Researcher: The target is the transcription termination/antitermination protein NusG from Thermoanaerobacterium.

Target sequence: MIETKEKPKWYAVQTLTNHENKVKQKIDMIIQNGTYKNLILRAEVPTQKETVRQNGKIKEVEKKLLPSYVLVKMVMTRDTWYVIRNIKGVVGYVGPDRQPVPLSNEELRRIFVYDTENYGLFNVNDNVLVKDGPFTGCIGTVKELNKNGVSVYLTMFDRETKVDFNYEQLEKIS

Starting minibinder: SEELAEEYRRRAERFAERFAARQFRLARALQAGRISSEEVHRRSREYMRRFEWQLEQLGEELAAQ

Predicted starting complex, target first:
Amino acid sequence: MIETKEKPKWYAVQTLTNHENKVKQKIDMIIQNGTYKNLILRAEVPTQKETVRQNGKIKEVEKKLLPSYVLVKMVMTRDTWYVIRNIKGVVGYVGPDRQPVPLSNEELRRIFVYDTENYGLFNVNDNVLVKDGPFTGCIGTVKELNKNGVSVYLTMFDRETKVDFNYEQLEKIS
Amino acid sequence: SEELAEEYRRRAERFAERFAARQFRLARALQAGRISSEEVHRRSREYMRRFEWQLEQLGEELAAQ
């Protein structure tokens, strides 16, 4: 059996308006059934929290960052292209002549940083304070942003150490 | 004894609380624009070294019991 060396990438899939979550749900089912194991990995409808005033009260709502789009992490092959393309509510892939073009790392960073309140709070080289856990009180700088957390450089015992944190454990201080 | 070890544990916790309080005040000063990022990191390293020294002294004191 030949192992593919192709890495999964993120693609933007255009949907009919208000079909984004339905398309995501169908992709999630395809992922769960295992037919495309290691080929179709994730689907996301990116949102951000937005503060609105209603009748003099302030409340927080989630608003779609990219209306009419679902982001899909996948290895692009003829079969994976086809199965996503044929989902009810999918218009097509973003790219020249509807040929899929993967999102750049810069685009991914901006989109997923804005997708959740935690992603939007941090950038590489930000100063952060640890507010929970065994490193409470430590001040460091953000090294890397990951989907599930943040890698931070801390100086301990005169050594610089990279420590991974959940977003909830950190506060941006600059 | 267990009581002695617990006493040293409580002392270390108080040092950790003081350290955290100093660090939180640094963070607030930076957020308010009262000190620079460079100054925050300089003072944070000083407070960290002091805290590390305090823990080291406690460990040596307990080992001498």

Modeller: All structures and binding outcomes here are predictions from modelled complexes, not measurements.

Researcher: The first edit is S44M. In the binder's second helix, S44 rests against the target's I139. Is predicted binding impaired?

Modeller: Yes, impaired. The variant has no reliable placement on the target, so its contacts can't be read. Methionine may be hard to fit where the small serine sits. The starting design remains the running best.

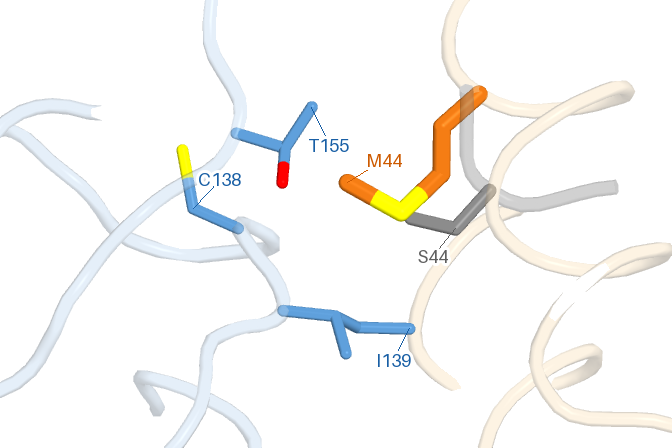
S44M near target C138, I139 and T155, with the old side chain gray, the new one orange and target residues blue. Each close-up shows one of several predicted models, with close polar atoms joined by dashes; a bond that most other predictions lack is treated as absent in the text.

Researcher: Next, S44T comes with E52L. Farther along the second helix, E52 lies against target F157 and hydrogen-bonds to its backbone. Should this be considered a predicted gain-of-binding variant?

Modeller: No, it loses predicted binding, and again the pose is uncertain. Leucine can't make glutamate's hydrogen bond, and threonine's branch is less comfortable in a helix. Either could be responsible.

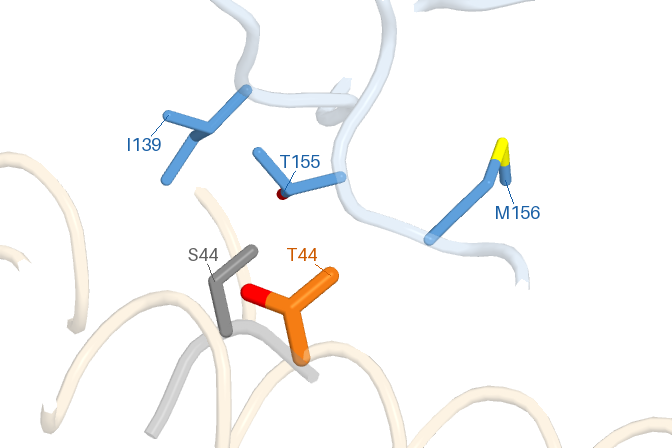
S44T with target I139, T155 and M156.

Researcher: Summarise the predicted consequence of E6R with L30R, both in the first helix. E6 has no steady contact, while L30 touches target I173 and S174.

Modeller: Enhanced predicted binding, making this the running best. R30 keeps both contacts and adds a hydrogen bond to the S174 backbone, though binder V40 loses its packing on target I139. Arginine's long stem and polar tip plausibly suit the end of the target chain. R6 stays off the interface, but its share can't be separated out.

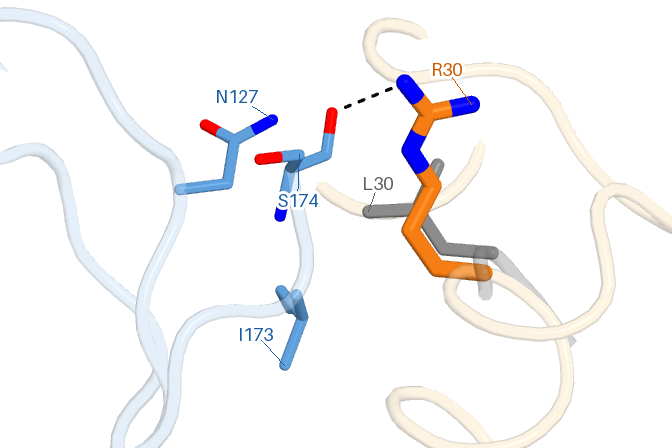
L30R with target N127, I173 and S174.

Researcher: Is predicted binding impaired by E52Y with E56L? E52 has its hydrogen bond to target F157, which E56, a helical turn later, only grazes.

Modeller: Yes, impaired. Y52 still lies against F157 but without the hydrogen bond, and L56 makes no lasting contact. Binder R45 picks up target T155. The lost bond may matter more than the added hydrophobic surface, although neither edit is isolated.

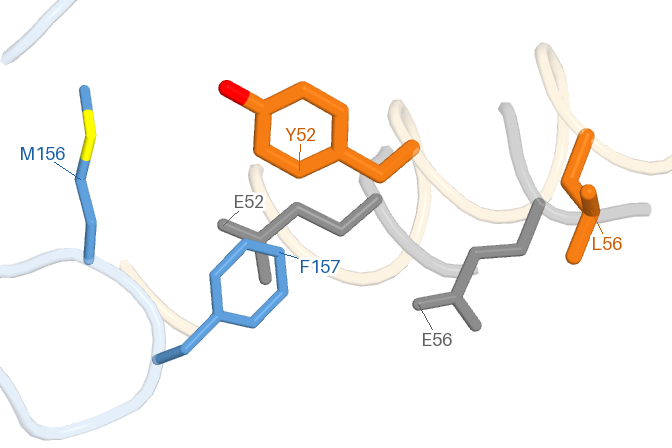
E52Y and E56L with target M156 and F157.

Researcher: Should R30F be considered a predicted gain-of-binding variant? R30 touches target I173 and S174 and bonds to the latter's backbone.

Modeller: No, it loses predicted binding. F30 covers target N127, I173 and S174, and binder R45 reaches target T155. But the S174 hydrogen bond goes, as does one from binder Q31 to the target's K172 backbone. In this setting, the ring's packing apparently doesn't repay those losses.

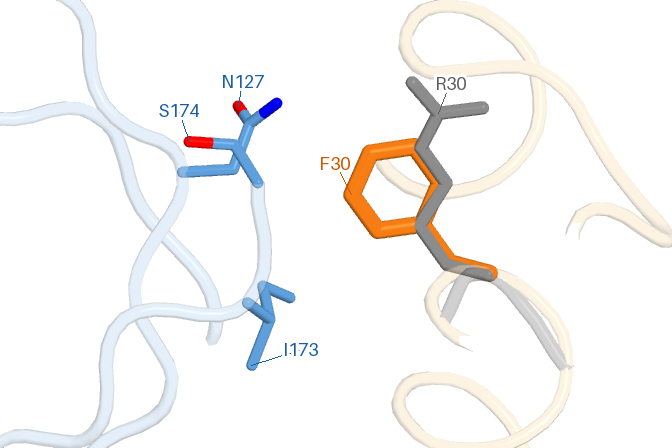
R30F with target N127, I173 and S174, the old binder overlaid on the new pose.

Researcher: Summarise the predicted consequence of Q23E with A27I, in the first helix. Q23 sits on target G137 and hydrogen-bonds to its backbone, and A27 nestles against target L129 and I173.

Modeller: Greatly reduced predicted binding, with no dependable pose. Glutamate lacks glutamine's ability to donate a hydrogen bond to a backbone carbonyl, and isoleucine may crowd a space that fits alanine. Both could contribute.

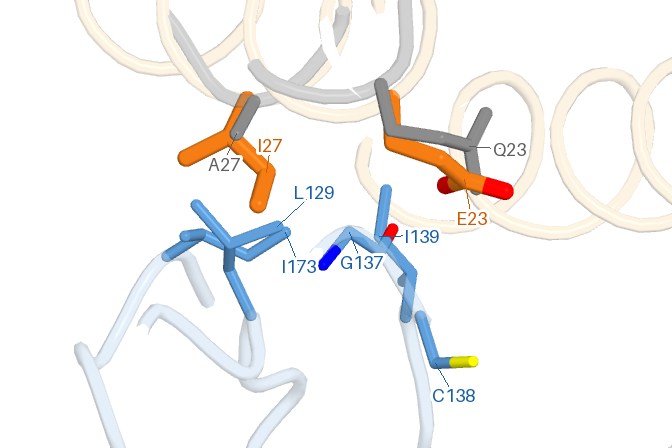
Q23E and A27I overlaid on the earlier pose, with target L129, G137, I139 and I173.

Researcher: Is predicted binding impaired by V40L with Q57R, in the second helix? V40 only brushes target N127, I139 and I173, and Q57 has no steady partner.

Modeller: Not at all; it's predicted to be enhanced, and both edits join the running best. L40 settles against all three residues, while binder L26 lets go of I139 and R30 of I173. Leucine's extra reach probably fills a gap that valine leaves. R57 makes no steady contact, though an indirect effect remains possible.

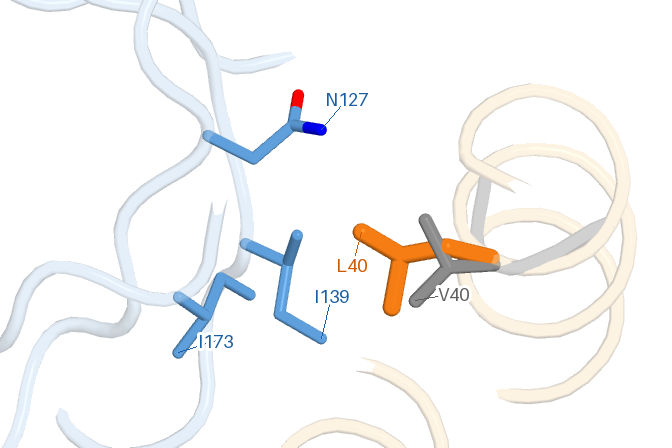
V40L with target N127, I139 and I173, the old binder overlaid on the new pose.

Researcher: Now A20E, R30E and S44K. In the first helix, A20 skims target T136 and G137, and R30 bonds to target S174. S44 touches target I139. Should this be considered a predicted gain-of-binding variant?

Modeller: No, predicted binding falls sharply, and no clear pose emerges. Two small side chains become larger and charged, and the charge at position 30 reverses. Burying charge beside the hydrophobic I139 could be costly, but no single edit can be blamed.

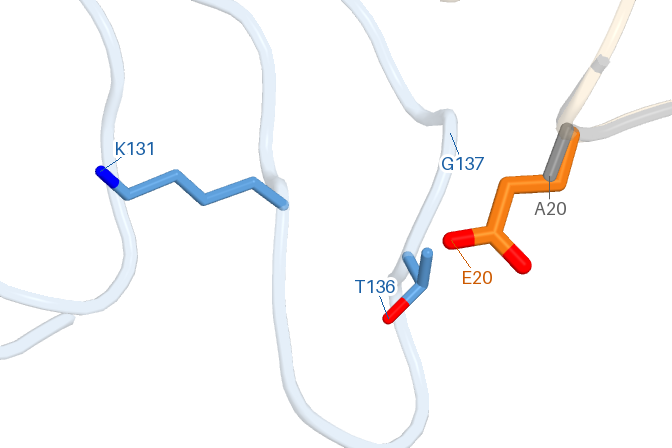
A20E overlaid on the earlier pose, with target K131, T136 and G137.

Researcher: Summarise the predicted consequence of Q31K. From the first helix, Q31 hydrogen-bonds to target E171 and the K172 backbone, and leans on I173.

Modeller: Essentially unaltered predicted binding, so the running best stands. K31 forms a salt bridge with E171 and keeps I173. The K172 bond disappears, along with the salt bridge from binder R49 to target D158. It looks like an even trade.

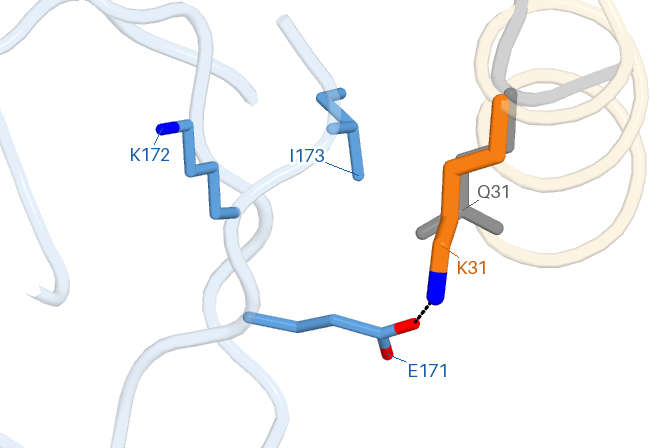
Q31K with target E171, K172 and I173.

Researcher: Is predicted binding impaired when Q31K is paired with S37N? Q31 has those same contacts, and S37, early in the second helix, hydrogen-bonds to target N127.

Modeller: Yes, impaired. N37 keeps that bond and K31 pairs with target E171, but binder R28 loses its own salt bridge to E171. Binder R30 also shifts from target S174 to I173. Since Q31K alone is neutral, adding S37N seems to tip the balance in this combination, perhaps by unsettling those neighbours.

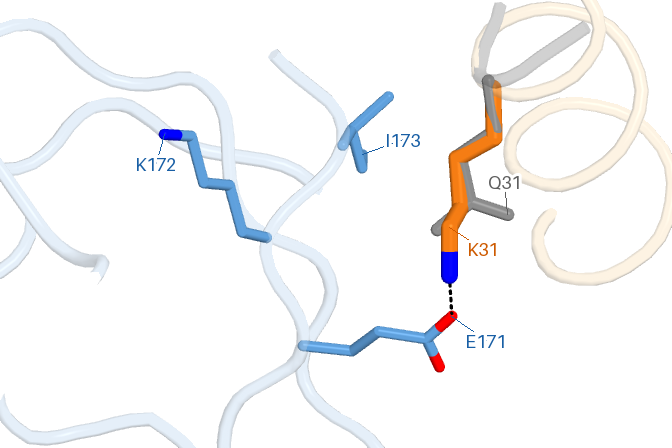
Q31K with target E171, K172 and I173.

Researcher: Should R28Y, S37T and E52L together be considered a predicted gain-of-binding variant? R28, in the first helix, has the salt bridge to target E171. S37 bonds to target N127, and E52 to the target's F157 backbone.

Modeller: No, it loses a great deal of predicted binding, and its placement is unreliable. Tyrosine can't form the salt bridge, nor leucine the hydrogen bond, although threonine keeps a hydroxyl. Removing polar anchors from both helices at once is a plausible cause.

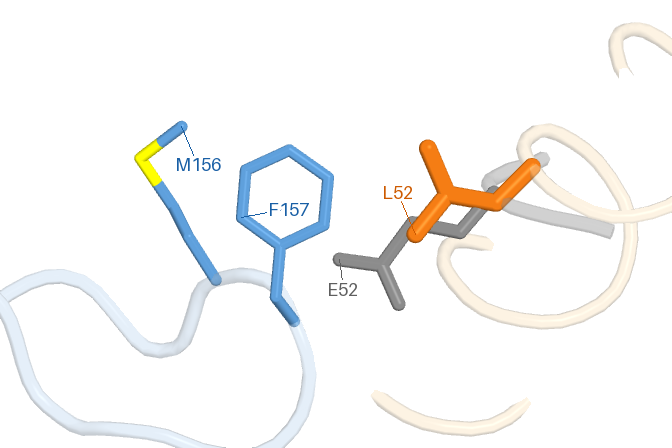
E52L with target M156 and F157.

Researcher: Summarise the predicted consequence of R30F with Q31K. R30 bonds to the target's S174 backbone, and Q31 engages target E171, K172 and I173.

Modeller: Reduced predicted binding. F30 lies on I173 and S174, and K31 pairs with E171, but both backbone hydrogen bonds vanish. So do the salt bridges of binder R28 and R49, and the packing of binder H41 on target N127. Again, the ring seems not to make up for lost polar contacts.

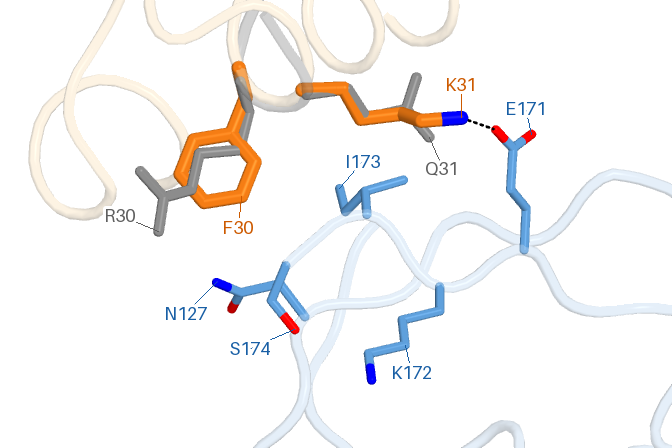
R30F and Q31K with target N127, E171, K172, I173 and S174.

Researcher: Is predicted binding impaired by S37N, Y47H and E56M, all in the second helix? S37 bonds to target N127, while the other two have no steady contact.

Modeller: Not at all; it's predicted to be enhanced, and all three enter the running best. N37 keeps the N127 bond, H47 stays off the interface, and M56 just reaches target F157. Binder A20 gains target T136, Q23 loses target I139, and R30 leaves target S174 for I173, giving up its hydrogen bond. These shifts don't clearly explain the improvement or single out an edit.

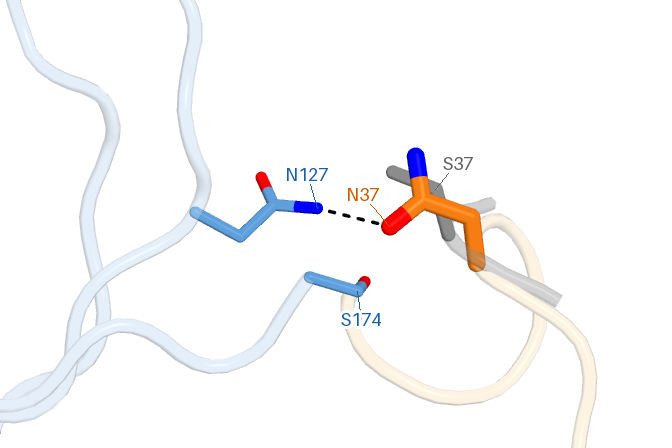
S37N with target N127 and S174.

Researcher: Should S44Y be considered a predicted gain-of-binding variant? S44 now only grazes target I139.

Modeller: No, it loses predicted binding. Y44 lies against target C138 and I139 and hydrogen-bonds to the I139 backbone. Binder Q23 regains I139 but loses its bond to target G137, and L40 comes off target I173. The bulky ring seems to win its own contacts at its neighbours' expense.

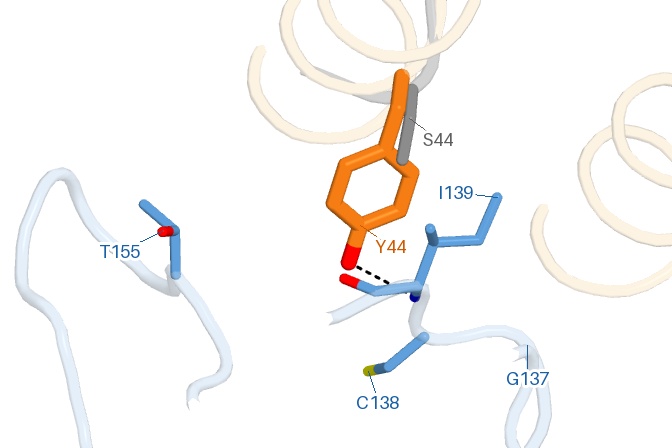
S44Y with target G137, C138, I139 and T155.

Researcher: Summarise the predicted consequence of Q23E with S44G. Q23 bonds to the target's G137 backbone, and S44 lightly touches target I139.

Modeller: Greatly reduced predicted binding. E23 sits against G137 and I139 without the hydrogen bond, and G44 has no lasting contact. An unpaired charge there is probably unfavourable, and glycine can weaken a helix. Both variants containing Q23E fare very poorly, though each carries another edit.

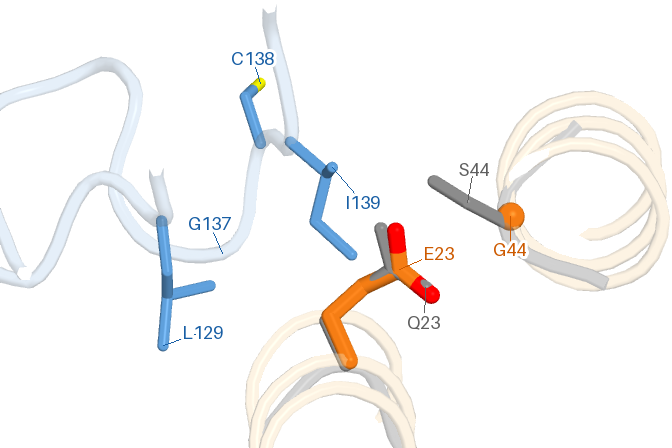
Q23E and S44G with target L129, G137, C138 and I139.

Researcher: Is predicted binding impaired by R30F in the current running best, where R30 touches only target I173?

Modeller: No, this time it's predicted to be enhanced, and F30 is carried forward. The ring covers target I173 and S174, and binder L40 gains target I139, although F24 loses target K131 and Q31 its bond to the target's K172 backbone. In both earlier cases, R30F sacrificed a hydrogen bond to S174. Here that bond is already gone, so the extra packing probably comes at less cost.

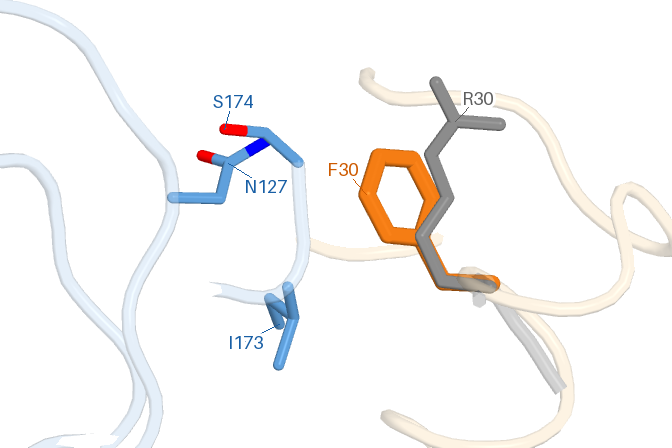
R30F with target N127, I173 and S174.

Researcher: Should F19L be considered a predicted gain-of-binding variant? F19, in the first helix, lies over target G137.

Modeller: No, it loses predicted binding. L19 has no steady contact, and a new one between binder M48 and target C138 doesn't compensate. Glycine leaves the backbone exposed, and a broad, flat ring probably covers it better than leucine can.

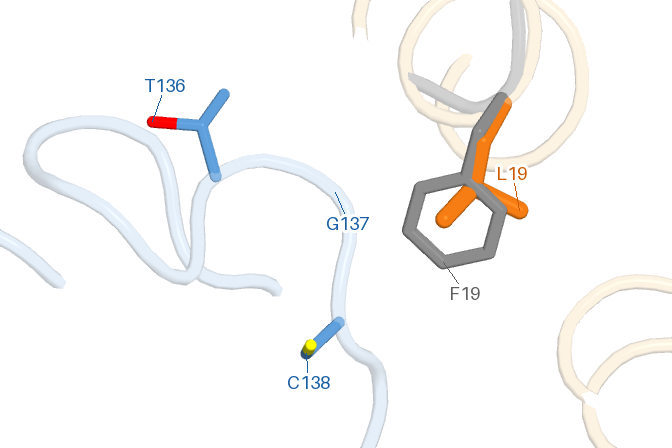
F19L with target T136, G137 and C138.

Researcher: Summarise the predicted consequence of R18Y with Q23R, in the first helix. R18 has no steady partner, while Q23 rests on target G137 and bonds to its backbone.

Modeller: Greatly reduced predicted binding. Y18 stays off the interface, and R23 keeps both interactions with G137. Binder F19 loses G137, while F24 gains it and A27 gains target L129. Arginine may displace the F19 ring, but the contacts hardly explain so large a drop, and R18Y could contribute.

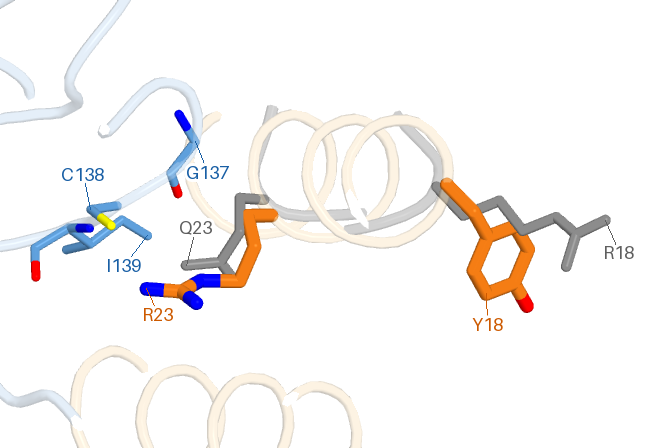
R18Y and Q23R with target G137, C138 and I139.

Researcher: Is predicted binding impaired by A20R with F24L? In the first helix, A20 touches target T136, and F24 covers target L129 and T136.

Modeller: No, it's predicted to be roughly preserved, and the running best is unchanged. R20 keeps T136, L24 only brushes L129, and binder F30 gains target N127. This patch seems tolerant, though the two edits might offset each other.

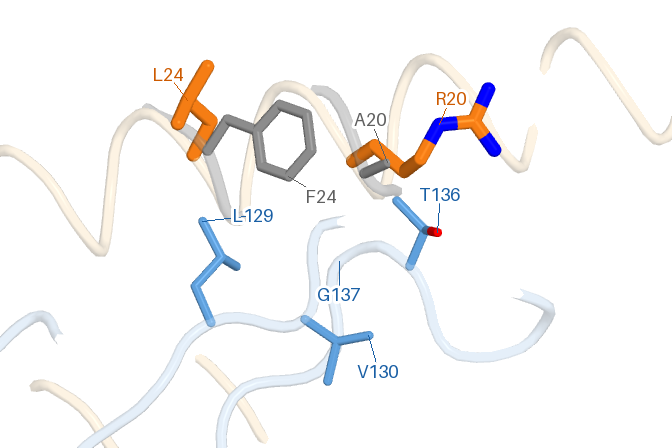
A20R and F24L with target L129, V130, T136 and G137.

Researcher: Which design is best overall?

Modeller: The one carrying E6R, L30F, S37N, V40L, Y47H, E56M and Q57R. Its modelled interface is confident, and it is predicted to bind far better than the starting design.

Final sequence: SEELAREYRRRAERFAERFAARQFRLARAFQAGRISNEELHRRSREHMRRFEWQLMRLGEELAAQ

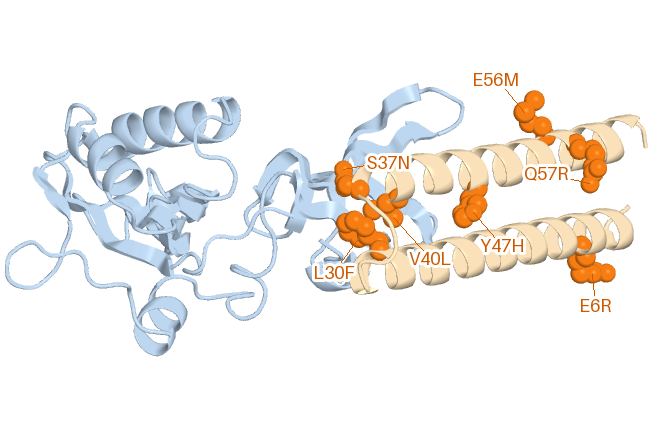
The whole final complex, with the target pale blue, the binder pale orange and side chains that differ from the start as orange spheres.

Researcher: What does this target want from a binder?

Modeller: The predictions favor hydrophobic packing bordered by polar anchors. In the binder's first helix, that means an aromatic ring at 19 and a neutral hydrogen-bond donor at 23, both on target G137, and a small A27 against target I173. Position 30 favors phenylalanine over target I173 and S174, but only where it doesn't replace an arginine bonded to S174. R28 and Q31 hold target E171, with lysine at 31 tolerated on its own. Positions 20 and 24 appear more forgiving.

In the second helix, the predictions favor leucine at 40 against target N127 and I139, with polar N37 and H41 bonding to N127. Serine stays at 44, where every replacement fares worse, alone or in combination. R49 pairs with target D158, and E52 bonds to the target's F157 backbone, with M56 packing on that residue too.

They argue against bulk at 44, a smaller aliphatic side chain at 19 and, less certainly because those edits come in combinations, charge at 23 or a hydrophobic replacement at 52. Above all, they disfavor new contacts that cost the neighbouring residues their hydrogen bonds and salt bridges without enough in return.